# Side-chain replacements in a minibinder against a bacterial universal stress protein

The target was a universal stress protein from bacteria.

Target sequence: MHDVRHILVPVDLQQHTERLVEFALRIADKLGAQVTIAHVVEEVEYRSDYDSASFEEFEARIRAEAERKMAAVLKQCPRSSPQCTGTLLFGRAADCIVAFARDNAVDMIIMATHGAKGIEKILLGSVADRVLKRAHCPTLVFNPYRGEQGYQVTLNPENSR

Starting binder sequence: MVKRIEIEIEKFKDDDGRTVTKAYIYIYPPNDKDRYIASVNTYDDPMDEEYVKEAVKFFVSIL

Every structure and binding outcome described here came from prediction, not from measurement.

## 1. Y24E

Tyr24, on the binder's second strand, rested against target Leu132. Its replacement with glutamate weakened the modelled interaction, so the starting design remained the template. Glu24 only grazed Leu132, the binder shifted, and its Lys22 lost contact with target Leu132 and Lys133. A charged group was probably a poor substitute for an aromatic ring beside this leucine.

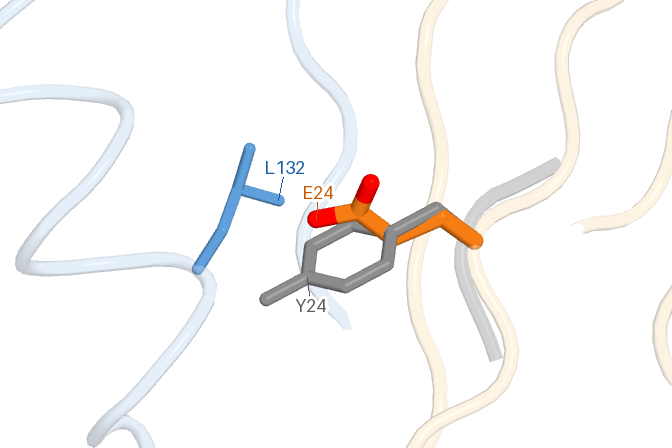
Y24E near target Leu132, with the earlier binder superposed on the new pose, the old side chain in gray, the new in orange and the target in blue. The close-ups each come from a single predicted structure, whose polar contacts are dashed; the text counts only contacts that most of the models share.

## 2. D32E

Binder loop residue Asp32, in marginal contact with target Arg146 and Tyr151, was lengthened to glutamate. Computed binding was essentially unchanged, and the replacement was not kept. Glu32 found no stable partner, suggesting that this acidic side chain contributed little.

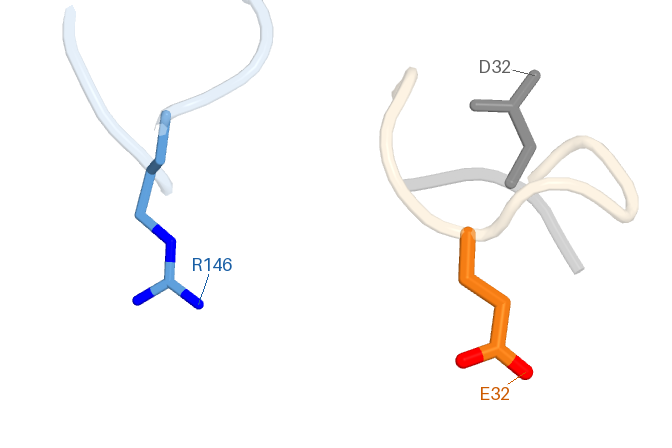
D32E beside target Arg146.

## 3. A38Q

On the binder's third strand, Ala38 lightly touched target Thr139 and Leu140. With glutamine there, computed binding fell sharply, and the template was retained. The variant could not be placed reliably on the target. Because the flanking binder residues paired with the target's backbone, a longer polar side chain may have been hard to bury without disturbing that pairing.

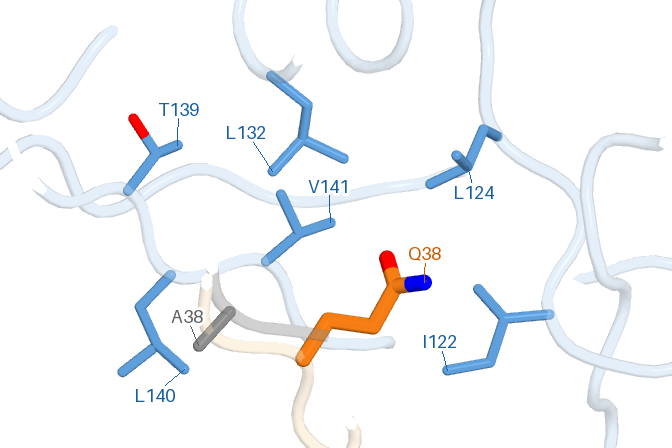
A38Q overlaid on the template's pose, with target Thr139, Leu140 and Val141 among the surrounding residues.

## 4. F12Y

This step added a hydroxyl to Phe12, a first-strand binder residue that brushed target Lys133. The modelled interaction stayed about as strong, and phenylalanine was kept. Tyr12 formed a hydrogen bond to the Lys133 backbone, which perhaps only repaid the cost of removing water from both partners.

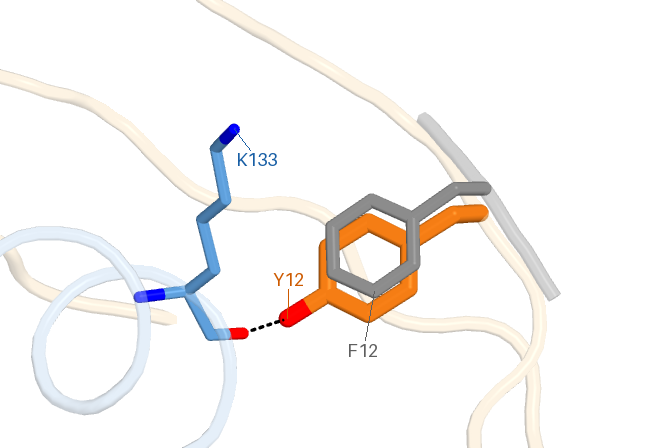
F12Y next to target Lys133.

## 5. A38Y

Binder Ala38, with its slight contacts to target Thr139 and Leu140, was replaced by tyrosine. Computed binding went down, so alanine stayed. The ring packed against target Met108, Pro138 and Leu140, but the binder moved, gaining contacts with target Asn143 and Arg146 while losing others with Ile122 and Met1. Together with the glutamine result, this suggested that the original pose left little room at position 38.

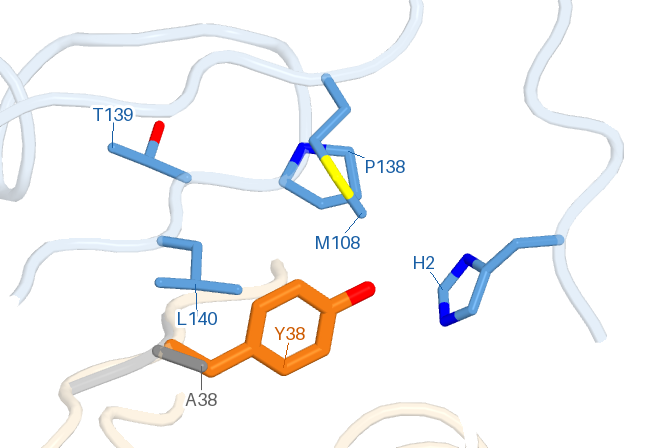
A38Y among target Met108, Pro138, Thr139 and Leu140.

## 6. F12M

Methionine took the place of binder Phe12, which had scarcely reached target Lys133. The modelled interaction became stronger, and this variant became the template. Met12 packed against Lys133, although binder Lys22 stopped packing against target Leu132. A flexible, nonpolar chain may have followed the lysine's hydrocarbon stem better than either aromatic ring.

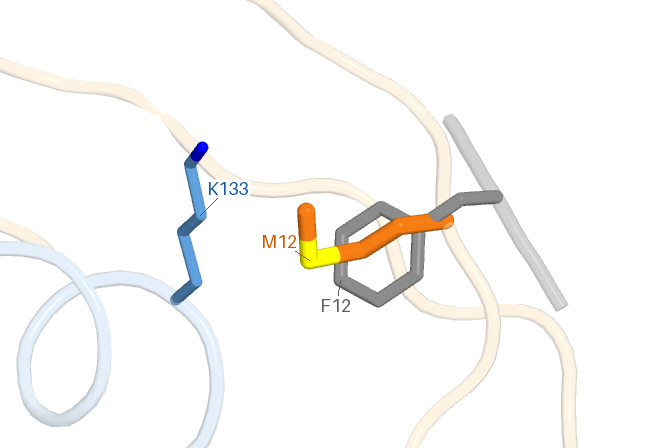
F12M next to target Lys133.

## 7. R4N + D34E

Arg4, on the binder's first strand, had no lasting target contact, whereas its loop residue Asp34 formed a salt bridge with target Arg19 and leaned on Phe142. Replacing both left computed binding about level, and neither change was carried forward. Asn4 remained unengaged, and Glu34 merely skimmed target Asn143 and Arg146. The salt bridge therefore appeared dispensable, at least in this combination.

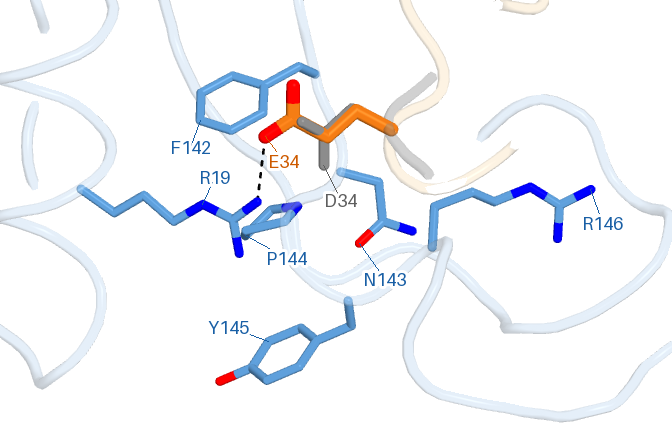
D34E with target Arg19, Phe142, Asn143 and Arg146.

## 8. R35Q + L63N

Binder Arg35, on the third strand, shared a backbone hydrogen bond with target Asn143, and the binder's terminal Leu63 lay against target Phe23. The double replacement made the modelled interaction much weaker and was discarded. Gln35 lost that bond, Asn63 only brushed target Arg26 and Lys30, and binder Tyr24 and Tyr36 no longer packed against target Leu132 and Phe23, respectively. Frayed strand pairing or loss of nonpolar cover over Phe23 could each have been responsible.

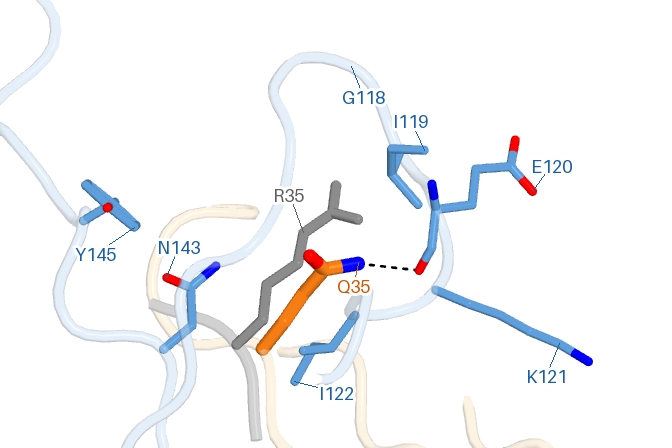
R35Q near target Ile119, Glu120 and Asn143.

## 9. F58V + L63S

Phe58, in the binder's helix, sat among target Met1, Val4, Leu31 and Met108, while binder Leu63 contacted target Phe23. When they were shortened to valine and serine, computed binding dropped steeply, and the template stood. No dependable bound arrangement emerged. The pair probably removed too much hydrophobic surface, although their separate effects were not resolved.

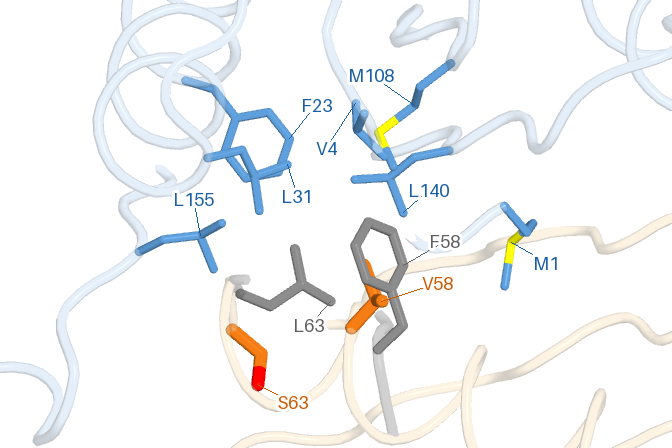
F58V + L63S with target Met1, Val4, Phe23, Leu31 and Met108.

## 10. I37V

Binder Ile37, on the third strand, packed against target Leu124 and Leu132 and paired with the Val141 backbone. Trimming it to valine made no appreciable difference to the modelled interaction, so isoleucine remained. Val37 preserved the backbone bond and touched target Ile122, Leu132 and Val141. This nonpolar patch apparently tolerated a smaller aliphatic residue.

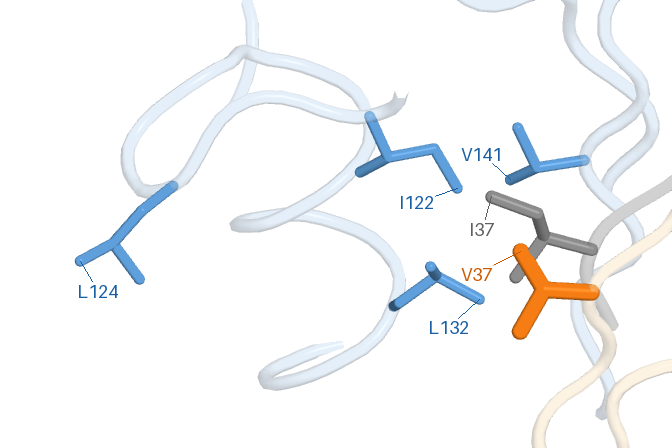
I37V among target Ile122, Leu124, Leu132 and Val141.

## 11. K33Y + I37L

Binder loop residue Lys33, which grazed target Arg146, became tyrosine, and binder Ile37, against target Leu124 and Leu132, became leucine. Computed binding went up, and both replacements entered the template.

Tyr33 lay against Arg146, while Leu37 added target Ile122 to the existing contacts. Elsewhere, binder Glu6 and Glu8 formed salt bridges with target Lys121, and binder Arg35 bonded to the backbone of target Glu120, although some contacts with target Leu132 and Leu140 disappeared. Exchanging a positive charge for a ring beside arginine may have helped, as may fuller aliphatic packing, but neither replacement was tested alone.

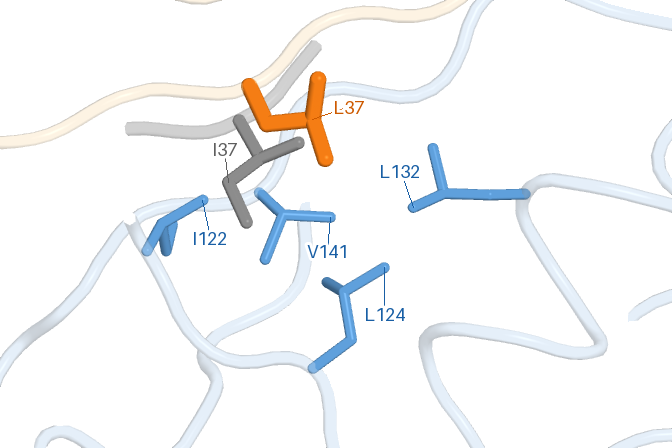
I37L among target Ile122, Leu124, Leu132 and Val141.

## 12. Y36L + F58L

Leucine replaced two binder aromatics: third-strand Tyr36, which contacted target Phe23 and Phe142, and helical Phe58, which contacted target Met1, Val4, Leu31 and Met108. The modelled interaction weakened greatly, and both rings were retained. Leu36 packed against target Leu140 instead, Leu58 kept only Met1 and Met108, and the salt bridges to target Lys121 were lost. Hydrophobicity alone seemed insufficient, with a ring's reach probably needed at one or both positions.

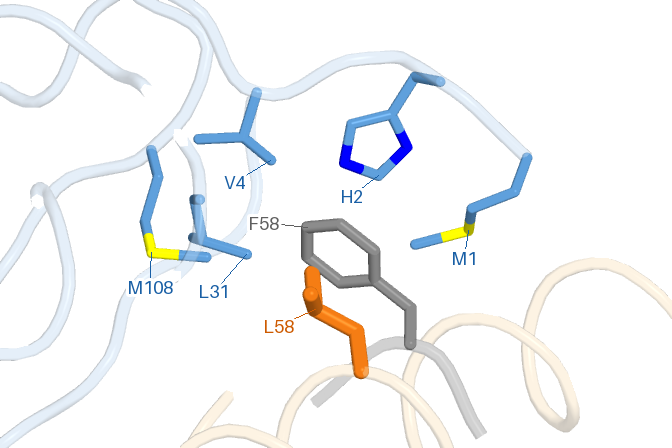
F58L with target Met1, Val4, Leu31 and Met108.

## 13. A38S + F58E

This step put serine at binder Ala38, beside target Thr139 and Leu140, and glutamate at binder Phe58, within the target's Met1, Val4, Leu31 and Met108 cluster. Computed binding fell far below that of the template, which was kept. The prediction gave no trustworthy placement of the binder. A carboxylate facing a hydrophobic cluster was a plausible cause, though a contribution from serine could not be excluded.

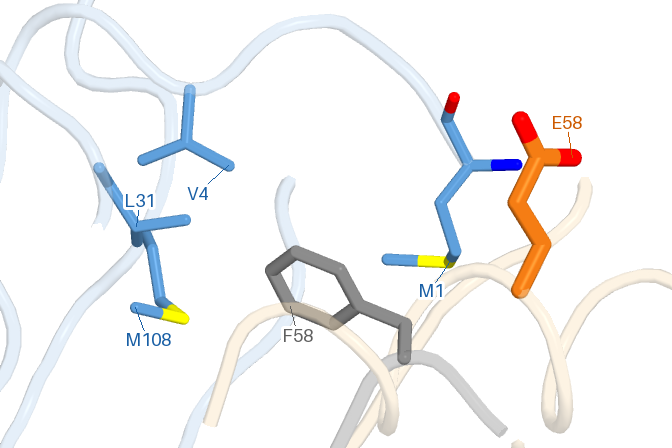
F58E overlaid on the template's pose, with target Met1, Val4, Leu31 and Met108.

## 14. N41S + T42V

On the binder's third strand, Asn41 formed a hydrogen bond to the backbone of target Ala135, and its neighbour Thr42 had no consistent target contact. Serine and valine at these positions strengthened the modelled interaction, giving a new template.

Ser41 only brushed target Ala135 and His136, and Val42 stayed unengaged. Binder Ser39 regained a hydrogen bond to the backbone of target Leu132, while binder Glu6 lost its salt bridge. These contacts did not clearly explain the gain; a smaller residue at 41 or valine's preference for strands may have helped the strand settle.

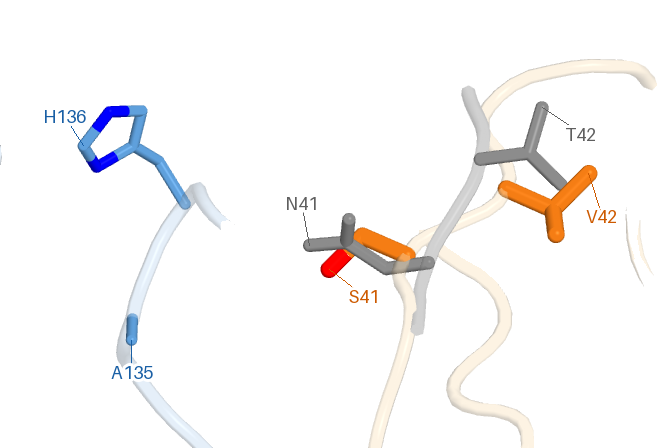
N41S + T42V near target Ala135 and His136.

## 15. S41Q

Binder Ser41, in light contact with target Ala135 and His136, was extended to glutamine. Computed binding decreased, and serine was kept. Gln41 packed against His136, but binder Phe59 lost its contact with target Met108. The larger side chain may have disturbed the fit elsewhere, consistent with a preference for a compact residue here.

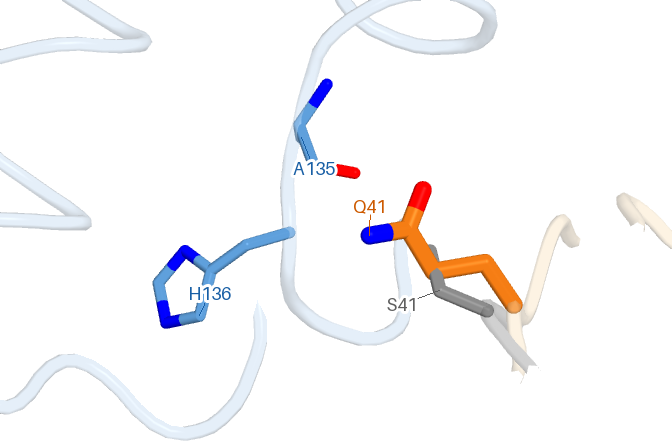
S41Q near target Ala135 and His136.

## 16. Y33F

Binder Tyr33 rested on target Arg146 and Gly147. Removing its hydroxyl left the modelled interaction much as it was, and tyrosine stayed in the template. Phe33 still packed against Arg146, though not Gly147, implying that the hydroxyl added little to the ring.

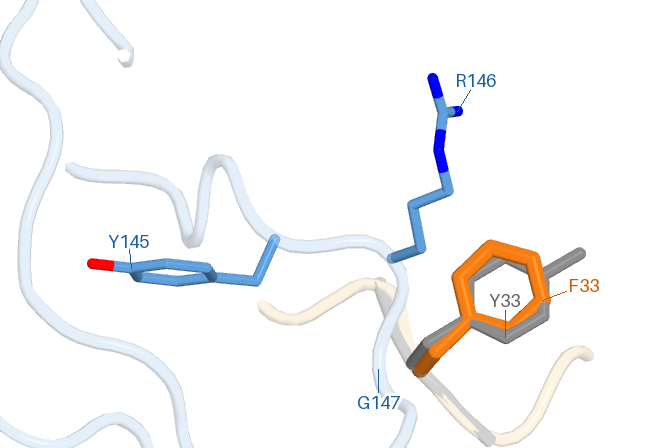
Y33F with target Tyr145, Arg146 and Gly147.

## 17. E54V

Valine replaced Glu54, a binder helix residue with only a glancing contact to target Met1. Computed binding held roughly steady, and the replacement was not adopted. Val54 made no persistent target contact, and binder Phe59 no longer packed against target Met108. The position was probably too peripheral for added hydrophobicity to help.

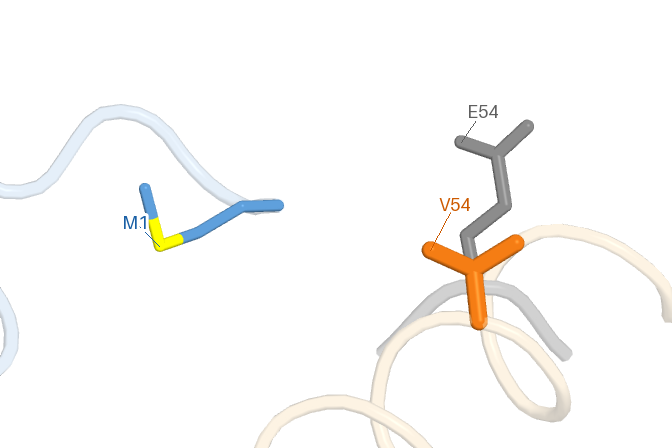
E54V near target Met1.

## The final design and what the target favored

The best design was the template from step 14, carrying F12M + K33Y + I37L + N41S + T42V. Its modelled interaction was much stronger than that of the starting design, and its interface was predicted with confidence.

Final binder sequence: MVKRIEIEIEKMKDDDGRTVTKAYIYIYPPNDYDRYLASVSVYDDPMDEEYVKEAVKFFVSIL

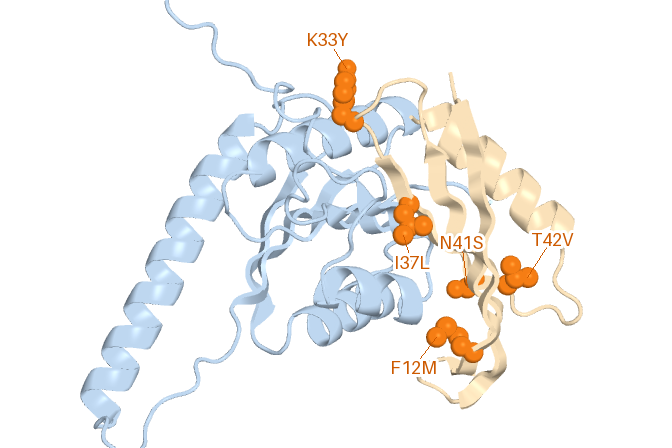
The final complex, with the target in pale blue, the binder in pale orange and side chains that differ from the start as orange spheres.

The predictions favored a binder strand whose residues 35, 37 and 39 paired with the backbone of target Asn143, Val141 and Thr139. Along it, they favored an aliphatic side chain at 37 against target Ile122, Leu124 and Leu132, alanine at 38 and a small residue at 41. Beside the strand, the best models covered a broad hydrophobic surface: binder Tyr36 and Leu63 met target Phe23, while binder Phe58, Phe59 and Ile62 surrounded target Met108. Paired replacements supported keeping aromatics at 36 and 58 and a nonpolar residue at 63, without separating their roles. At the edges, the predictions favored methionine at binder position 12 against target Lys133 and accepted either tyrosine or phenylalanine at 33 against target Arg146.

They disfavored bulk at binder position 38, glutamine at 41, glutamate at 24, and combinations that shrank the hydrophobic anchors or made them polar. An added hydrogen bond or packing contact did not by itself ensure higher computed binding.